The target is a HEPN domain-containing protein from Cytophagales.

Target sequence: MYDQKVNTTFDQADELFRIAQEELCKPEEDVVPYMVCRNAFKSVNKYLTAFLLKHGMDIHASMSLEVLLDACRQIDPAFNELNLNLLYSTGEKEDVWMDMGTVNEYIALAKQTRQMVGQEE

Starting binder: PSLEELLAEYRQARKEVRDLFRKLKELKQQLKASSDEEERARLEEQIRVVKAEIDKPMAIIDRLHPIVAAHEDAEREGGNNGNN

Here is the predicted structure of the unmutated complex.
């Protein structure tokens, strides 16, 4: 069963994820690491939102990522394996964006989230 | 405004964000090296101001990104715009 709003939300998450990946692929001197992390963070938020919408949950734009993930875990325990702690307290904090290892972890988490949500059979 | 003007504005906003983050990094290094309470308070205020200054160029980036992305996608359609 699908919902036009669910598909639109998932497509928006994919666009944000693509933007983050494309930014990371620029020459290092041109990369804006904040854009990678911010767009990856936003994509994770949208992927979880799409999952919750698919399951009939009311979603408000102000809901934190932690609240969204907790709700996903109540529906599907597979989400217990998704660890978003890196994103909770450091999403837009400058210390996170100074390290390319951390930037790559943001991308990896967005990819993992997409894989878990995108199994929509 | 023309497409060229929008692209220039977008590139300028990106440069400004990079410069602000460089300044932020320098201020944080100075803060970590300081033991003087008044200097630390001044640096913390400067850090807060720089973080606030990031908002405006990021808003420009967010507003212009769809236009820039569409232009870049059109250029890539002669090659490997991909998809998976």

Every structure and outcome here was computed by prediction, not measured in an assay.

Round 1 made Leu24→Gln/Lys25→Glu in the binder's first helix, where Leu24 had rested against the target's Glu94 and Lys25 against its Met98. The variant was predicted to bind about as tightly as the parent, here the starting binder, and was not kept. Both new side chains only grazed the target. The binder's Phe21 traded the target's Tyr34 and Trp97 for Pro33 and Met98, so rearranged contacts may have offset the losses.

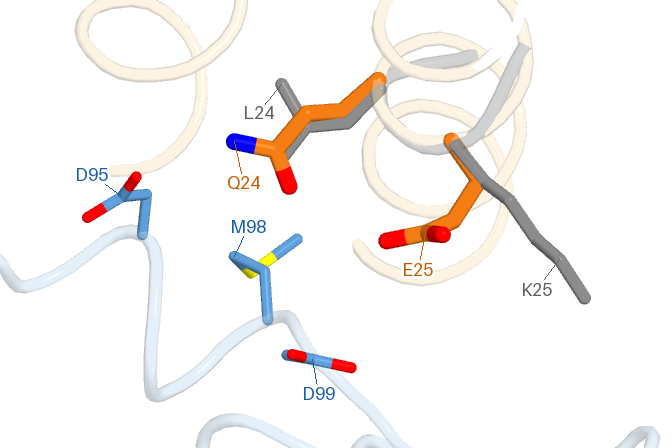
Leu24→Gln/Lys25→Glu near the target's Asp95, Met98 and Asp99, with the old binder laid onto the new pose, old side chains in gray, new ones in orange and target residues in blue. These views use one predicted model apiece and draw its polar contacts as dashes; the text goes by what most predictions agree on, which may be fewer bonds.

Round 2 made Lys25→Ala/Asp62→Ser. Lys25 had touched the target's Met98, and Asp62, in the second helix, had formed a salt bridge with its Arg38. Grafting these edits onto the parent loosened its predicted grip. The variant could not be placed on the target with confidence. Shortening a contact on each helix at once may have removed too much support.

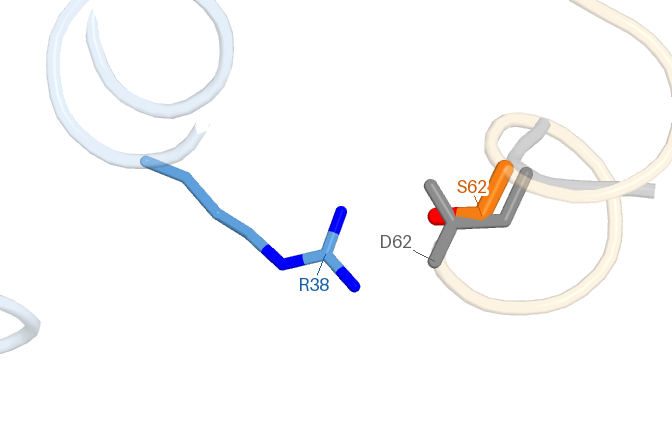
Asp62→Ser near the target's Arg38, with the variant laid onto the parent's pose.

Round 3 made Phe21→Gly/Glu77→Ala. Phe21, in the first helix, had lain against the target's Tyr34 and Trp97, while Glu77, in a loop, had no lasting contact. Against the target, this variant was predicted to perform far better, and it became the parent. Gly21 only brushed the target's Met98, and Ala77 stayed clear. The pose shifted: the binder's Val17 and Leu24 settled onto Met98 and its Lys51 gained a salt bridge with Asp95, while its Lys25 and Lys28 lost contacts. Removing the bulky ring probably let the helix seat differently, though the two edits were never separated.

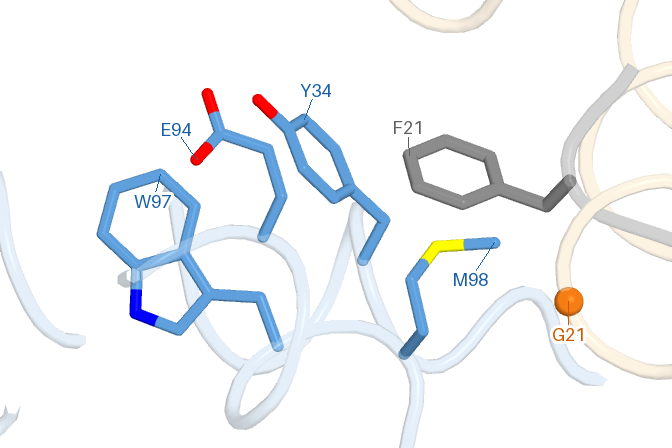
Phe21→Gly with the target's Tyr34, Glu94, Trp97 and Met98.

Round 4 made Leu24→Phe/Asp62→Glu. Leu24 now sat against the target's Asp95 and Met98, and Asp62 still paired with its Arg38. Weaker binding was expected for this variant, so the parent stayed. Phe24 kept the same partners and Glu62 kept the salt bridge, but the binder's Val17 left Met98 and its Lys51 lost a salt bridge with Glu92. The larger side chains may have nudged their neighbours out of place.

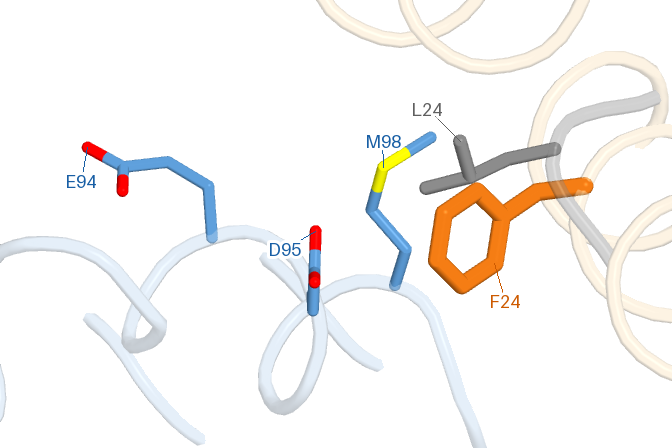
Leu24→Phe with the target's Glu94, Asp95 and Met98.

Round 5 made Val17→Ile/Lys51→Ala. Val17 had touched the target's Val32 and Met98. Lys51, in the second helix, had bridged to its Glu92 and Asp95 and leaned on Glu94. The edits loosened the modelled grip and were dropped. Ile17 kept only Val32, and Ala51 scarcely reached Glu94. Losing a positive charge beside three acidic residues was a plausible cause, though the lost Met98 contact may also have mattered.

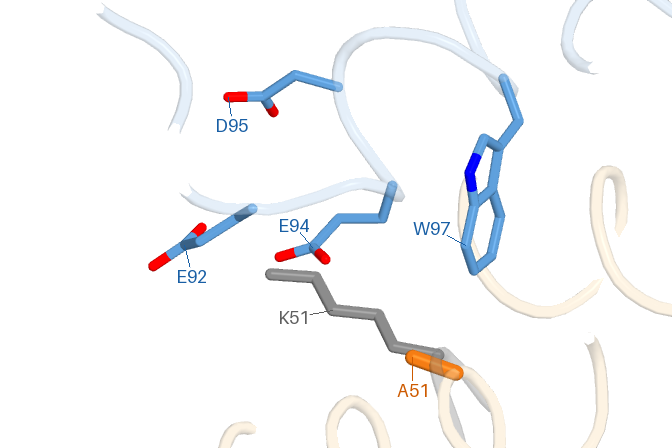
Lys51→Ala with the target's Glu92, Glu94, Asp95 and Trp97.

Round 6 made Met58→Lys/Asp62→Gln in the second helix, where Met58 had lain on the target's Tyr34 and Asp62 had paired with its Arg38. The variant was predicted to perform far worse than the parent. Lys58 still touched Tyr34, and Gln62 hydrogen-bonded to Tyr34 and touched Arg38, but the pose moved and contacts with the target's Lys26, Met98 and Glu92 were lost. Adding a positive charge near Arg38 while removing a negative one was probably unfavorable.

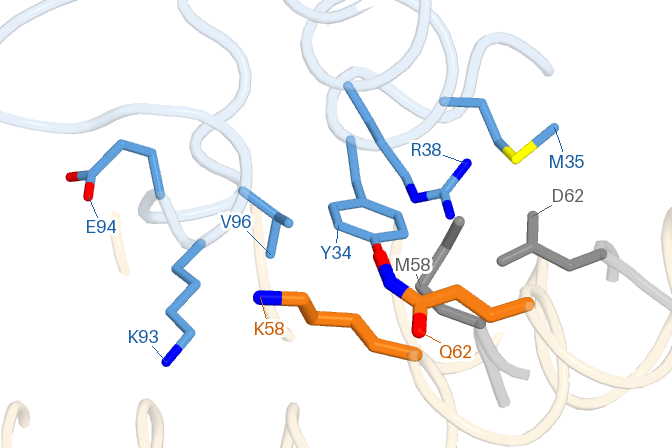
Met58→Lys/Asp62→Gln with the target's Tyr34, Met35, Arg38, Lys93, Glu94 and Val96.

Round 7 made Leu20→Arg/Asp62→Leu. Leu20, in the first helix, had only skimmed the target's Met98, and Asp62 was the partner of its Arg38. One would expect this variant to bind more weakly than the parent, which was retained. Arg20 found no stable partner, and Leu62 lay against Arg38 without a charge to pair with it. The binder's Met58 gained the target's Met35, but its Val17, Leu24 and Ile54 lost Val32, Met98 and Tyr34, respectively. The new packing apparently did not repay these losses.

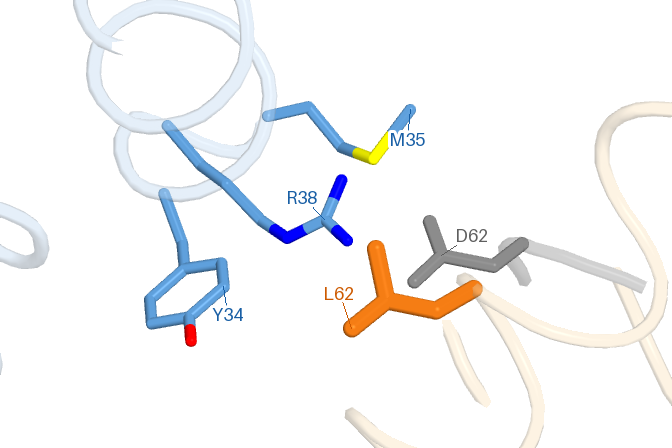
Asp62→Leu with the target's Tyr34, Met35 and Arg38.

Round 8 made Asp36→Ser/Glu37→Pro, where the binder's connecting loop enters its second helix. Neither residue had made steady contact with the target. The edits left the predicted grip essentially unchanged and were not carried forward. The new residues also stayed away from the target, and proline is often tolerated at the start of a helix, which probably explained the indifference.

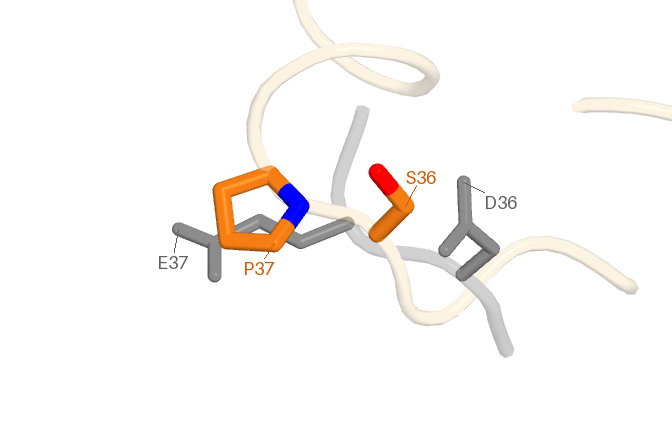
Asp36→Ser/Glu37→Pro, with no target residue close enough to be drawn.

Round 9 made Arg14→Asn/Arg18→Gln in the binder's first helix. Arg14 had formed a salt bridge with the target's Glu23, hydrogen-bonded to the backbone of Asp30, and touched Val32 and the like-charged Lys26. The binder's Arg18 had lain along the target's Asp30, Val31 and Val32. The variant performed worse than the parent in the prediction. It adopted a different pose, with Asn14 bonding to the backbone of the target's Glu29 and Val31, and Gln18 to that of Val31. Short, neutral amides seemed to be poor substitutes for long, positive side chains on this acidic stretch.

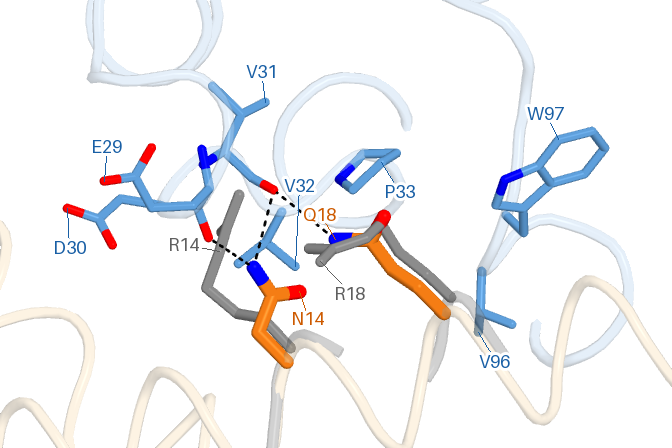
Arg14→Asn/Arg18→Gln with the target's Glu29 to Pro33, Val96 and Trp97, the old binder laid onto the new pose.

Round 10 made Glu4→Lys/Leu7→Ala near the start of the first helix, where neither residue had a persistent target contact. Binding was expected to be about as tight as before, and the parent stayed. Neither replacement reached the target, so even the charge reversal was probably too remote to matter.

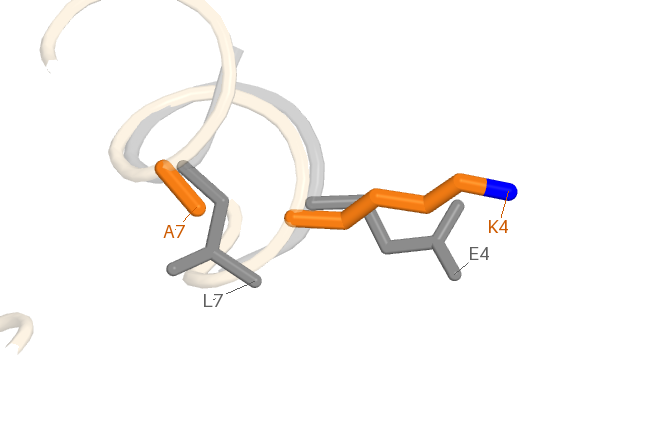
Glu4→Lys/Leu7→Ala, with no target residue near enough to be shown.

Round 11 made Met58→Phe/His65→Lys. Met58 had touched the target's Tyr34, and His65, farther along the second helix, had rested on its Ile19 and Met35. Grafting this pair onto the parent greatly loosened the predicted grip. No reliable pose emerged, so there were no new contacts to read. A rigid ring may have fitted less well than flexible methionine, or lysine may have suited the nonpolar patch poorly.

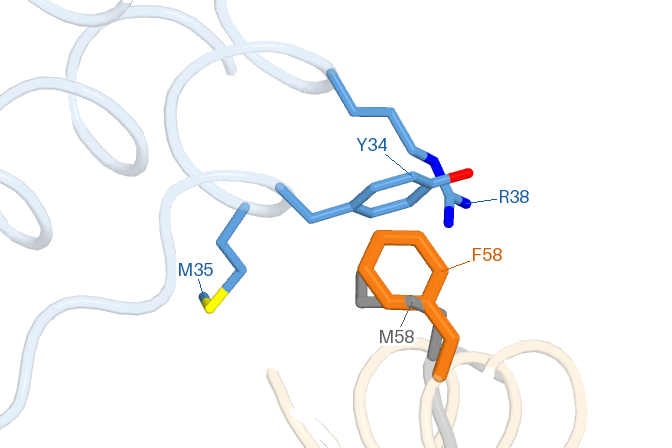
Met58→Phe near the target's Tyr34, Met35 and Arg38, with the variant laid onto the parent's pose.

Round 12 made Arg14→Met/His65→Gln. Arg14 had held the target's Glu23 and the Asp30 backbone, and His65 had covered its Ile19 and Met35. The variant was predicted to perform far worse than the parent. The binder docked differently, with Met14 on the target's Met35 and Gln65 on its Glu15 and Leu16. Methionine offers length but cannot replace arginine's salt bridge or hydrogen bond, and changing both sites probably removed anchors that set the orientation.

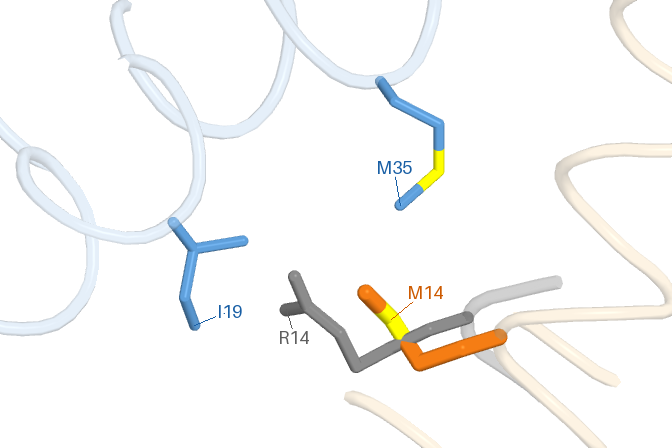
Arg14→Met with the target's Ile19 and Met35, the old binder laid onto the new pose.

Round 13 made Arg14→Gln/Leu24→Val, altering the partner of the target's Glu23 and Asp30 and the residue lying on its Asp95 and Met98. Much weaker binding was expected, and the parent was kept. The prediction settled on no dependable pose. Glutamine lacks arginine's charge, and valine is shorter than leucine and less suited to a helix, so two separate holds on the target may have weakened together.

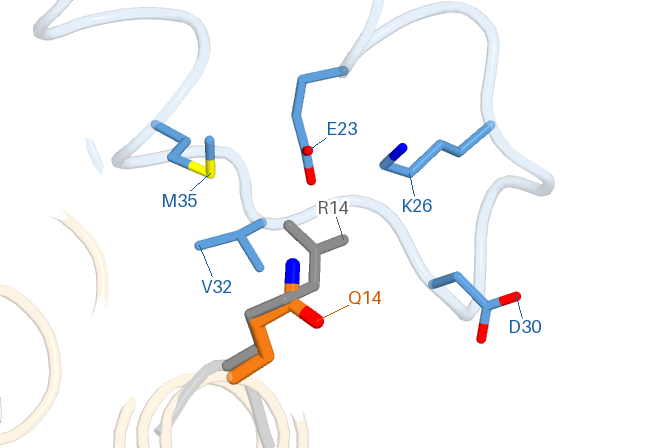
Arg14→Gln near the target's Glu23, Lys26, Asp30, Val32 and Met35, with the variant laid onto the parent's pose.

Round 14 made Tyr10→Trp/Leu20→Asn in the first helix. Tyr10 had only grazed the target's Met35, and Leu20 its Met98. The edits loosened the modelled grip sharply and were discarded. Neither new residue held a target contact, and the binder's Val17, Lys51 and His65 lost Met98, Glu92 and Met35, respectively. The edited residues' own contacts did not explain so large a drop. Asparagine favors helices much less than leucine does, so the binder's own structure may have been disturbed.

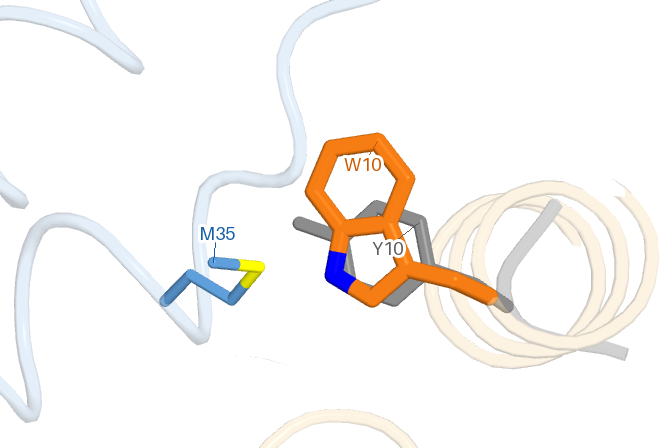
Tyr10→Trp with the target's Met35.

Round 15 made Arg18→Val/Gly21→Arg. The binder's Arg18 had run along the target's Asp30 to Val32, and Gly21 had sat just within reach of its Met98. The variant was predicted to perform far worse than the parent, and no trustworthy pose was found. Renewed bulk at position 21 may have blocked the seating seen in round 3, although the loss of the long arginine at 18 could equally have contributed.

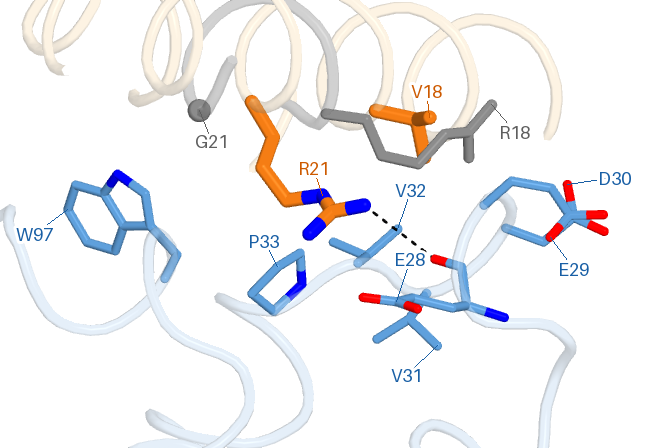
Arg18→Val/Gly21→Arg with the target's Glu28 to Pro33 and Trp97.

Round 16 made Lys28→Leu/Asp62→Tyr. Lys28, in the first helix, had only brushed the target's Asp95, and Asp62 had paired with its Arg38. One would expect this variant to bind more tightly, and it became the parent. Leu28 rested on the target's Glu94 and Asp95, while Tyr62 reached its Leu16, Ile19 and Asn39 and hydrogen-bonded to Asn39. The pose shifted: the binder's Val17 moved from Val32 and Met98 to Tyr34, its Arg14 left Val32, and its Lys25 and Leu31 gained Met98 and Glu92. Tyrosine's nonpolar ring and polar tip may have suited this mixed patch better than the smaller residues tried at 62, but its share could not be separated from that of Leu28.

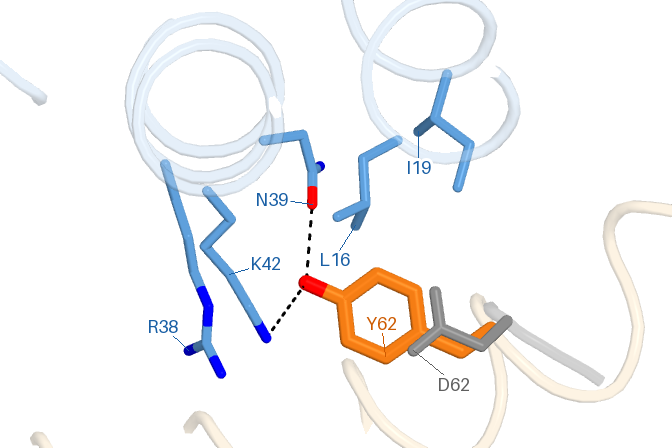
Asp62→Tyr with the target's Leu16, Ile19, Arg38, Asn39 and Lys42, the old binder laid onto the new pose.

This was the best design overall. It carried Phe21→Gly/Lys28→Leu/Asp62→Tyr/Glu77→Ala, had a confidently modelled interface, and was predicted to bind far better than the starting binder.

Final binder: PSLEELLAEYRQARKEVRDLGRKLKELLQQLKASSDEEERARLEEQIRVVKAEIDKPMAIIYRLHPIVAAHEDAERAGGNNGNN

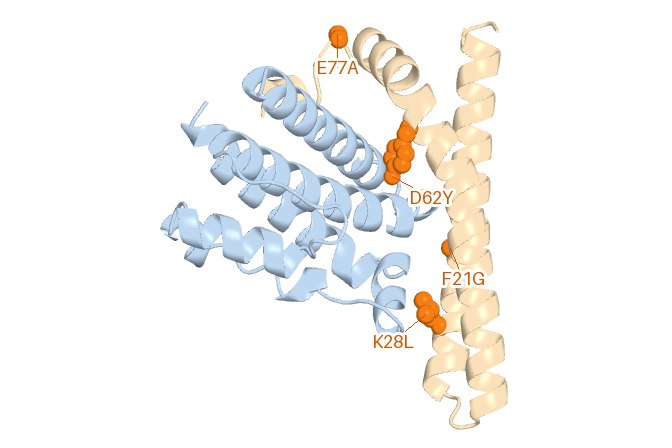
The whole final complex, with the target in pale blue, the binder in pale orange and the side chains that differ from the start as orange spheres.

The predictions favored a binder with nonpolar packing in the middle and complementary charges around it. At the centre, the binder's Val17, Ile54, Met58 and Ile61 covered the target's Tyr34 and Met35, and its Leu24 and Lys25 lay on Met98. Glycine was favored at 21, probably because it left room. An aromatic ring with a hydroxyl at 62 and histidine at 65 covered the target's Leu16 and Ile19 and hydrogen-bonded to its Asn39, Glu15 and Glu22.

Around this centre, the predictions favored arginines at binder positions 14 and 18, facing the target's Glu23 and Asp30. The acidic Glu92, Glu94 and Asp95 patch took salt bridges from the binder's Lys32, Arg40 and Lys51, with Leu28 and Leu31 packed alongside. The binder's Asp55 and Asp73 paired with the target's Arg38 and Arg18, respectively.

Because edits came in pairs, the cautions are inferences. The predictions disfavored variants that removed the arginines at 14 or 18 or the lysine at 51, restored bulk at 21, replaced Met58 or His65, or put a polar residue at 20. They also disfavored those with phenylalanine or valine at 24, or with serine, glutamate, glutamine or leucine at 62. The edits at 4, 7, 36 and 37, away from the target, made little predicted difference.